Mutating a minibinder against the GAR domain of dystonin

The starting design is a 72-residue minibinder, two helices joined by a loop, with no reliably predicted position on its target, the GAR domain of human dystonin. Every structure and every effect on binding described here is computed, not measured.

Target sequence: TDADKIEDEVTRQVAKCKCAKRFQVEQIGDNKYRFFLGNQFGDSQQLRLVRILRSTVMVRVGGGWMALDEFLVKNDPCR

Starting binder: NQEEEELQRIVQAFYNIKWEAMTIVDRILDRAERRASSGRGRRIAALARRIFYELDRIEERFNELVRRIRQQ

Here is the predicted structure of the unmutated complex.
Amino acid sequence: TDADKIEDEVTRQVAKCKCAKRFQVEQIGDNKYRFFLGNQFGDSQQLRLVRILRSTVMVRVGGGWMALDEFLVKNDPCR
Amino acid sequence: NQEEEELQRIVQAFYNIKWEAMTIVDRILDRAERRASSGRGRRIAALARRIFYELDRIEERFNELVRRIRQQ
Repeated sequence: TDADKIEDEVTRQVAKCKCAKRFQVEQIGDNKYRFFLGNQFGDSQQLRLVRILRSTVMVRVGGGWMALDEFLVKNDPCR
Repeated sequence: NQEEEELQRIVQAFYNIKWEAMTIVDRILDRAERRASSGRGRRIAALARRIFYELDRIEERFNELVRRIRQQ
């Protein structure tokens, strides 16, 4: 299903981030994801809608859609 | 640790509210974008996108509030 495809891709892309930050994601529903961005003491959570458009997983950011890979890079500057 | 448990409940309540708002606005935006060839559809879509933008900003402010509470 689309939900399974989204979950697989989110898991794959989050795993690609090799930074020491504990970049975590929690699936709350089929297209509802909570991202924990920043270090372990950064209590920043971002609740986002996630959809798949063709074969690209897109995240709802503000008034537009952002590719998942761009979203992760912009919200998790590895240090 | 009763204090931290209460904060977690408040955080959960906030995010439930945001999700409900996002769900409503997402449905409105979806419909408006399908009608974007009309001026009314474009105007509704623009307003809906603005609401998504503001919801994200409110979330950022809420996260800051939580961080400050935890630093006390």

Following mutation of tryptophan 19 to glutamine and aspartate 26 to tryptophan, both in the binder's first helix, predicted binding is reduced. Neither version has a dependable placement, so contacts cannot explain the drop. The starting design stays.

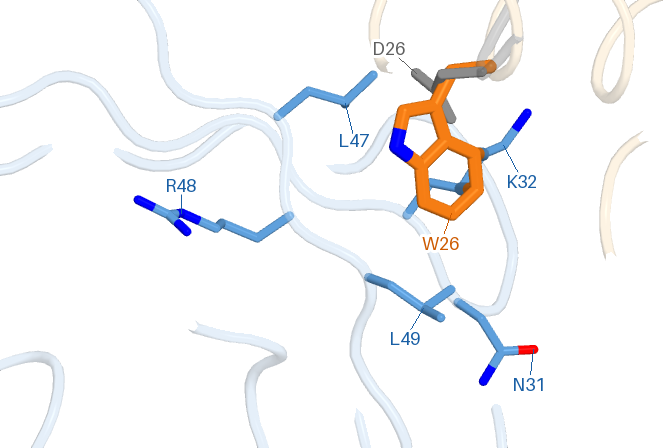
Binder aspartate 26 (gray) to tryptophan (orange), with target Lys32, Arg48 and Leu49 (blue) and the old binder overlaid on the new pose. Only one of the repeated predictions is pictured each time, with dashes for its possible hydrogen bonds; the discussion ignores those that don't recur across predictions.

Changing aspartate 56 to glutamine, in the second helix, likely disfavors complex formation. The lost negative charge may matter, though there is no trustworthy pose to check this against. The mutation is dropped.

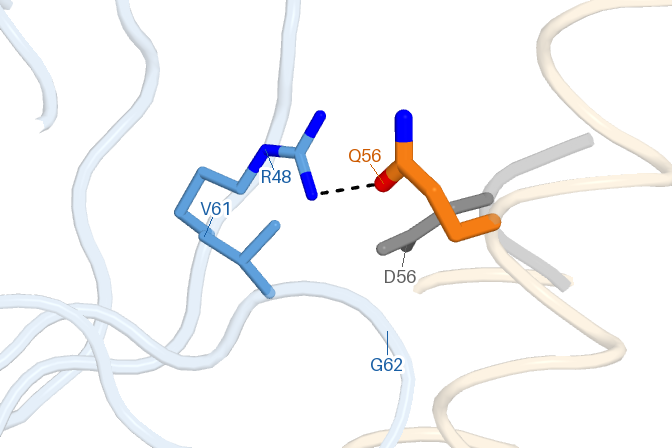
Binder aspartate 56 to glutamine, with target Arg48, Val61 and Gly62.

Should methionine 22 change to leucine and asparagine 63 to tyrosine, recognition of the target is expected to deteriorate. With one mutation in each helix and the placement still uncertain, the cause is unclear, and neither is kept.

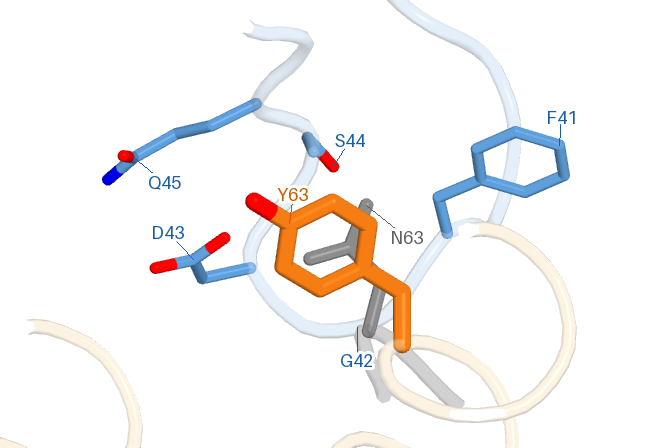
Binder asparagine 63 to tyrosine, with the target loop from Phe41 to Gln45.

Following mutation of glutamate 59 to tryptophan, in the second helix, predicted binding is enhanced. The binder now takes a definite position, with Trp59 lying against target Leu47 and hydrogen bonding to the backbone of target Gln45. A large ring with a hydrogen bond donor plausibly suits this partly greasy spot better than a carboxylate. This becomes the best design so far.

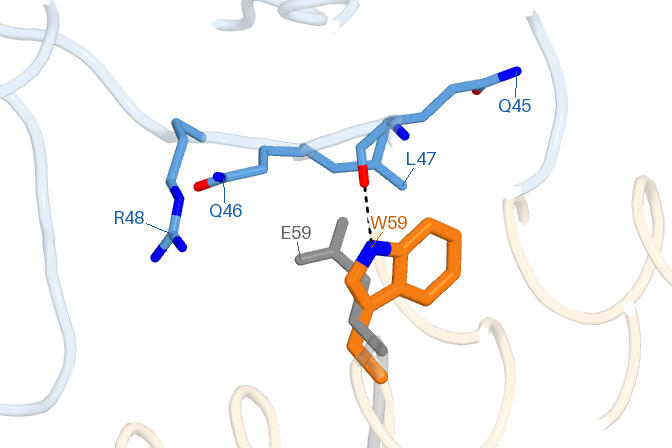
Binder glutamate 59 to tryptophan, with target Gln45 through Arg48.

Changing phenylalanine 52 to leucine and tryptophan 59 to glutamate likely disfavors complex formation strongly. The pose becomes uncertain once more. The mutant undoes the previous gain and also removes the Phe52 ring, which rests on target Leu49 and Arg60, so the leucine's own effect is unknown.

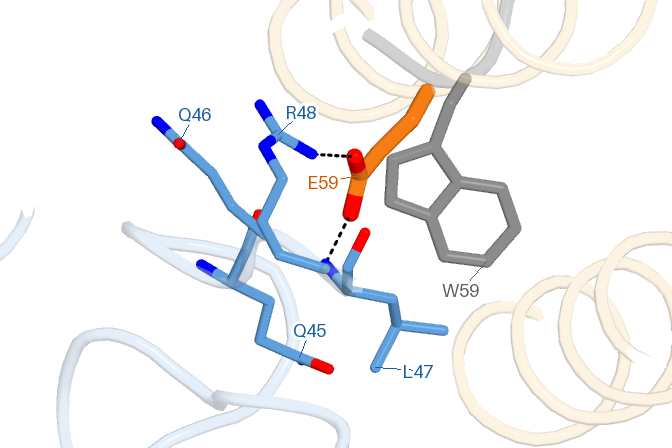
Binder tryptophan 59 to glutamate, with target Gln45 through Arg48.

Should lysine 18 change to valine and tryptophan 59 to glutamine, predicted recognition continues essentially unaltered. In the first helix, Val18 gives up the lysine's packing and backbone hydrogen bond with target Leu47. Binder Gln59 makes both kinds of contact there, and binder Asn63 gains a bond to the backbone of target Gln45, perhaps compensating. The best design so far is unchanged.

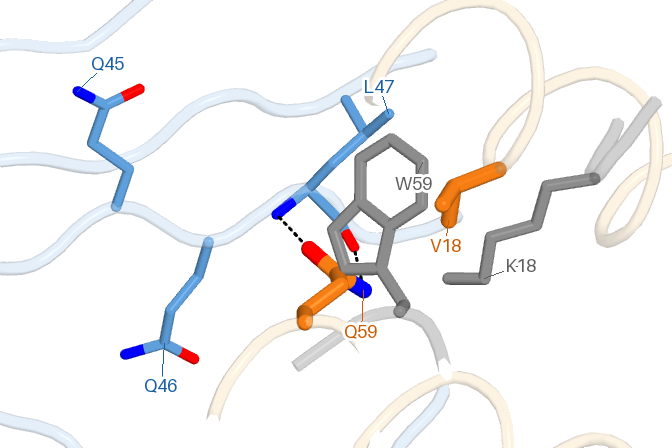
Binder lysine 18 to valine and tryptophan 59 to glutamine, with target Gln45, Gln46 and Leu47.

Following mutation of tyrosine 15 to glutamine and tryptophan 19 to glutamine, predicted binding is sharply reduced. In the best design so far, Tyr15 touches target Arg34 and Leu47 and hydrogen bonds to Gln45, while binder Trp19 covers target Ile28, Lys32, Tyr33, Leu47 and Arg48. The mutant has no clear placement, probably because flexible polar side chains cannot replace so much aromatic surface.

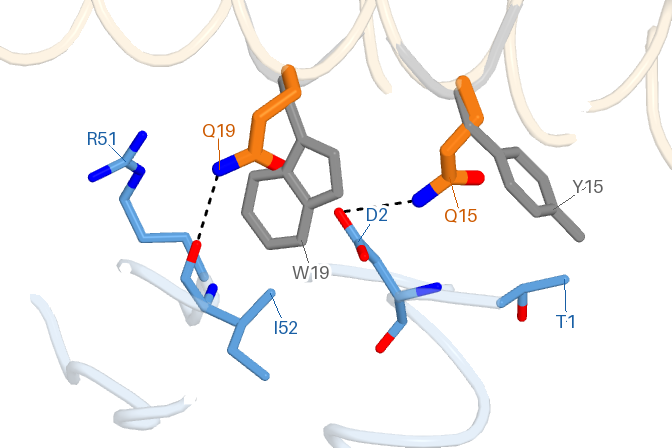
Binder tyrosine 15 and tryptophan 19 to glutamine, with target Thr1, Asp2, Arg51 and Ile52 and the old binder overlaid on the new pose.

Changing arginine 67 to tryptophan, near the end of the second helix, likely disfavors complex formation. The arginine leans on target Asp43 and hydrogen bonds to its backbone, whereas the tryptophan lies on target Phe41 and Gly42. The new packing apparently does not repay the loss of a positive, polar group beside an acidic residue.

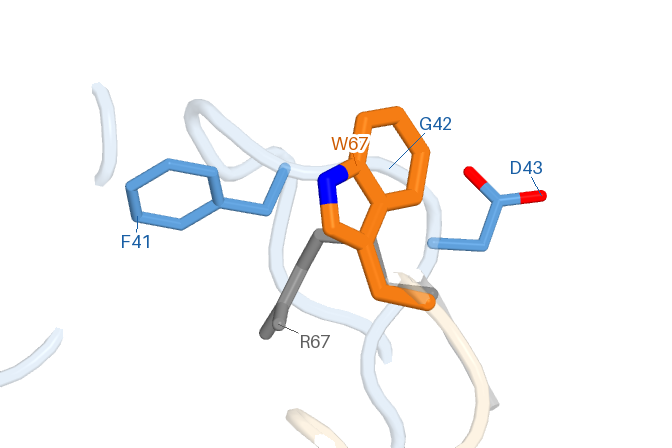
Binder arginine 67 to tryptophan, with target Phe41, Gly42 and Asp43.

Should arginine 49 change to phenylalanine and asparagine 63 to lysine, recognition is expected to deteriorate severely. Both lie in the second helix, Arg49 against target Gly63 and Asn63 just brushing target Asp43 and Gln45. These light contacts do not explain why the mutant loses its defined pose.

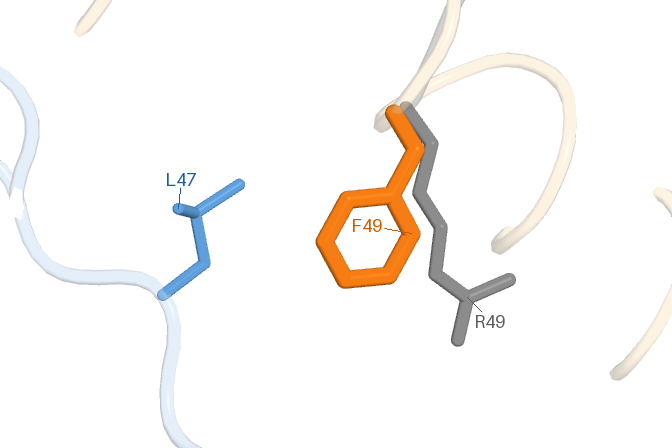
Binder arginine 49 to phenylalanine, with target Leu47 and the old binder overlaid on the new pose.

Following mutation of tryptophan 19 to leucine and tryptophan 59 to glutamine, predicted binding is about the same. The smaller Leu19 reaches only Ile28 and Leu47 on the target, and Gln59 bonds to the target backbone at Leu47 instead of Gln45. New hydrogen bonds, including one from binder Gln8 to the backbone of target Phe41, may offset the lost packing. Both tryptophans stay.

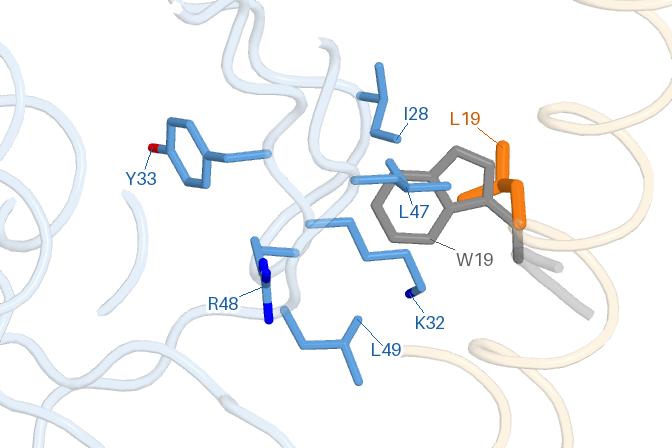
Binder tryptophan 19 to leucine, with target Ile28, Lys32, Tyr33 and Leu47.

Changing tryptophan 59 to glutamine alone likely disfavors complex formation. Without the ring on target Leu47, the binder has no dependable placement. Glutamine is tolerated here alongside binder Val18 or Leu19, so its effect seems to depend on the rest of the interface.

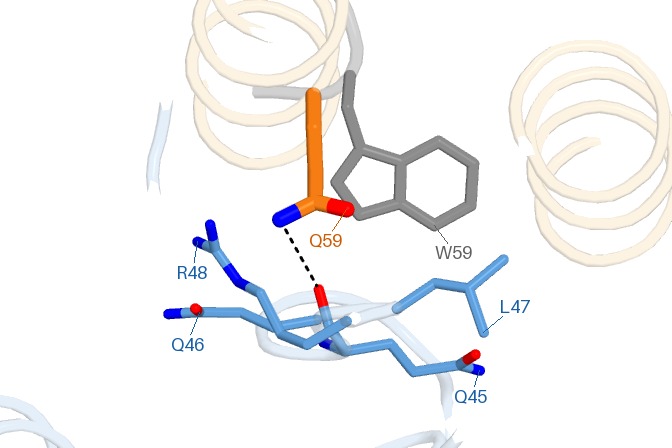
Binder tryptophan 59 to glutamine, with target Gln45 through Arg48.

Should tyrosine 15 change to asparagine and arginine 70 to serine, predicted recognition deteriorates greatly. The pose is again uncertain. Binder Arg70 only grazes target Phe41 and Gly42, whereas Tyr15 lies on target Arg34 and Leu47. A small polar residue may be a poor fit at position 15, although this pair cannot isolate that effect.

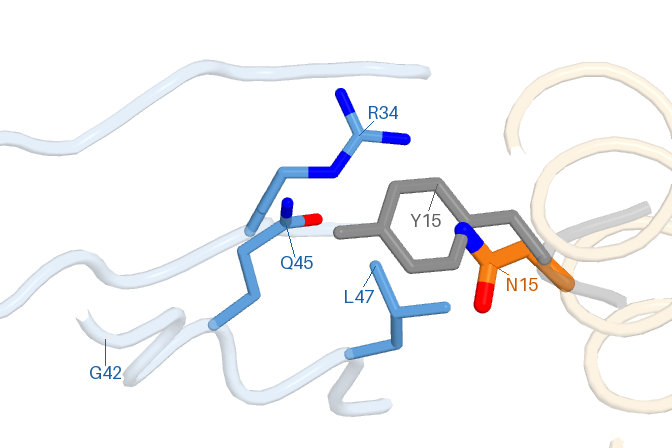
Binder tyrosine 15 to asparagine, with target Arg34, Gln45 and Leu47.

Following mutation of tyrosine 53 to glutamine and tryptophan 59 to leucine, modelled binding is probably reduced. Binder Gln53 stays against target Gly62 and adds a hydrogen bond to its backbone. Binder Leu59 still meets target Leu47, but its side chain cannot bond to the backbone of target Gln45, which may outweigh that gain. The best design so far still carries only the Trp59 mutation.

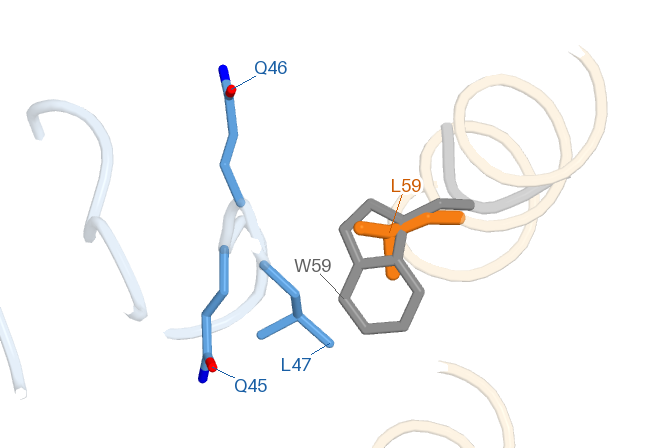
Binder tryptophan 59 to leucine, with target Gln45, Gln46 and Leu47.

Changing tyrosine 15 to isoleucine and serine 37 to glycine likely favors complex formation. Ile15 drops the tyrosine's contacts with target Arg34 and Gln45 but stays on Leu47, a natural partner for a branched hydrocarbon. Position 37, in the binder's loop, has no lasting target contact before or after, though glycine could ease the turn. Either mutation may be responsible, and both are carried forward.

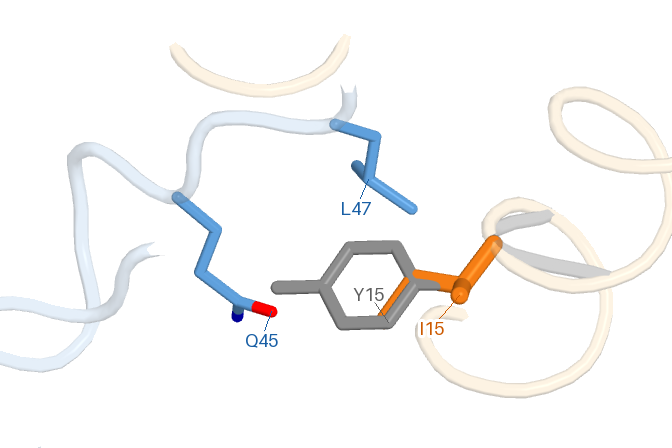
Binder tyrosine 15 to isoleucine, with target Gln45 and Leu47 and the old binder overlaid on the new pose.

Should tyrosine 53 change to arginine and tryptophan 59 to glutamine, recognition is expected to improve greatly. Arg53 settles against target Gly62, which the tyrosine only skims. Gln59 leaves target Leu47 but keeps the packing and backbone hydrogen bond at Gln45. On the binder's first helix, Gln8 and Val11 now reach target Phe41, while Lys18 loses its bond to the target backbone. Shedding two bulky rings may let the helices sit more snugly, but the credit cannot be divided. This is now the best design so far.

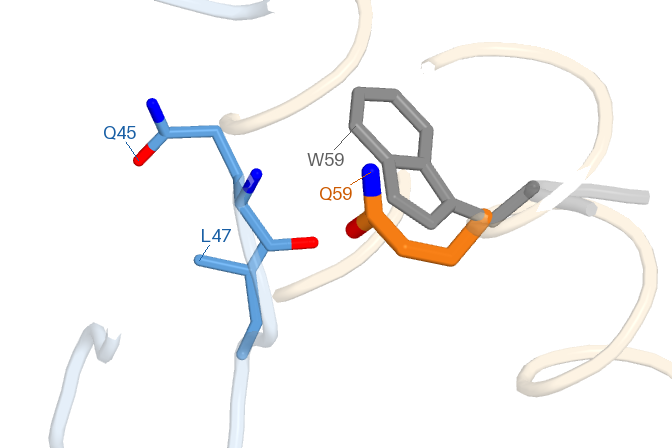
Binder tryptophan 59 to glutamine, with target Gln45 and Leu47.

Following mutation of tryptophan 19 to aspartate, predicted binding is reduced. The aspartate forms a salt bridge with target Lys32 but abandons the rest of the tryptophan's patch, and binder Ile15 slips off target Phe41 and Leu47. A charge pair appears to be a poor trade for broad nonpolar coverage.

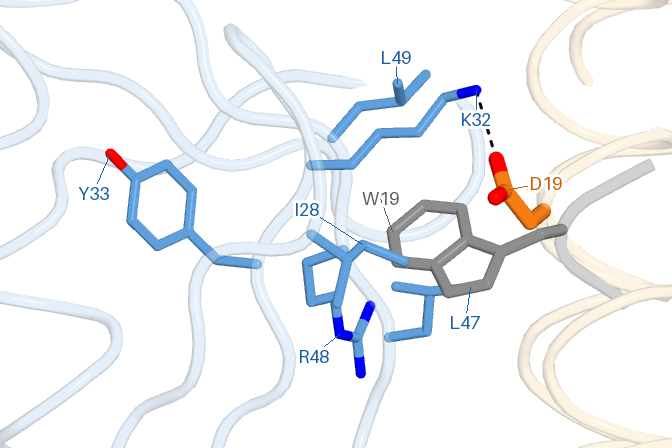
Binder tryptophan 19 to aspartate, with target Ile28, Lys32, Tyr33 and Leu47.

Changing lysine 18 to valine and tryptophan 19 to leucine likely disfavors complex formation. Val18 still touches target Leu47, but Leu19 falls short of target Tyr33, Arg48 and Leu49. Binder Gln8 and Val11 also leave target Phe41, and a new salt bridge from binder Glu20 to target Lys32 seems too little to compensate. Neither mutation is kept.

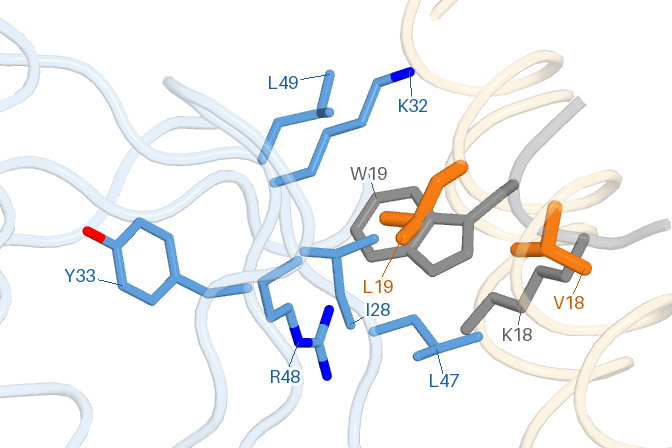
Binder lysine 18 to valine and tryptophan 19 to leucine, with target Ile28, Lys32, Tyr33 and Leu47.

The best design overall carries tyrosine 15 to isoleucine, serine 37 to glycine, tyrosine 53 to arginine and glutamate 59 to glutamine. It has a well-defined modelled interface and is predicted to bind far better than the start.

Final binder: NQEEEELQRIVQAFINIKWEAMTIVDRILDRAERRAGSGRGRRIAALARRIFRELDRIQERFNELVRRIRQQ

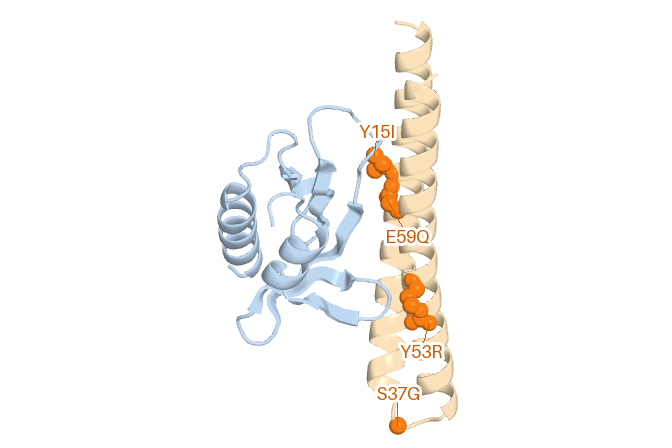
The final complex, with the target pale blue, the binder pale orange and the side chains that differ from the start as orange spheres.

The predictions favor a binder that covers the target's strands around Leu47 with nonpolar side chains. The first helix supplies Ile15, Met22 and the wide ring of Trp19, while its Gln8 and Val11 extend the packing to target Phe41. From the second helix, Phe52 covers target Leu49, and Arg53 rests on target Gly62.

Around this patch, the favored design is polar. Binder Asp26 and Asp56 pair with target Arg51 and Arg48, respectively. Binder Gln59, Asn63, Arg67 and Arg70 hydrogen bond to the backbone of the target loop from Phe41 to Gln45, and Arg70 also pairs with target Asp43. Binder position 59 seems to prefer a hydrogen bond donor, with the choice of tryptophan or glutamine depending on the other residues present.

The predictions argue against an acid at binder position 19 or 59, glutamine in place of Asp56 and tryptophan in place of Arg67. Less firmly, since the evidence comes from paired mutations, they also discourage polar amides at position 15, where a hydrophobic side chain against target Leu47 is favored.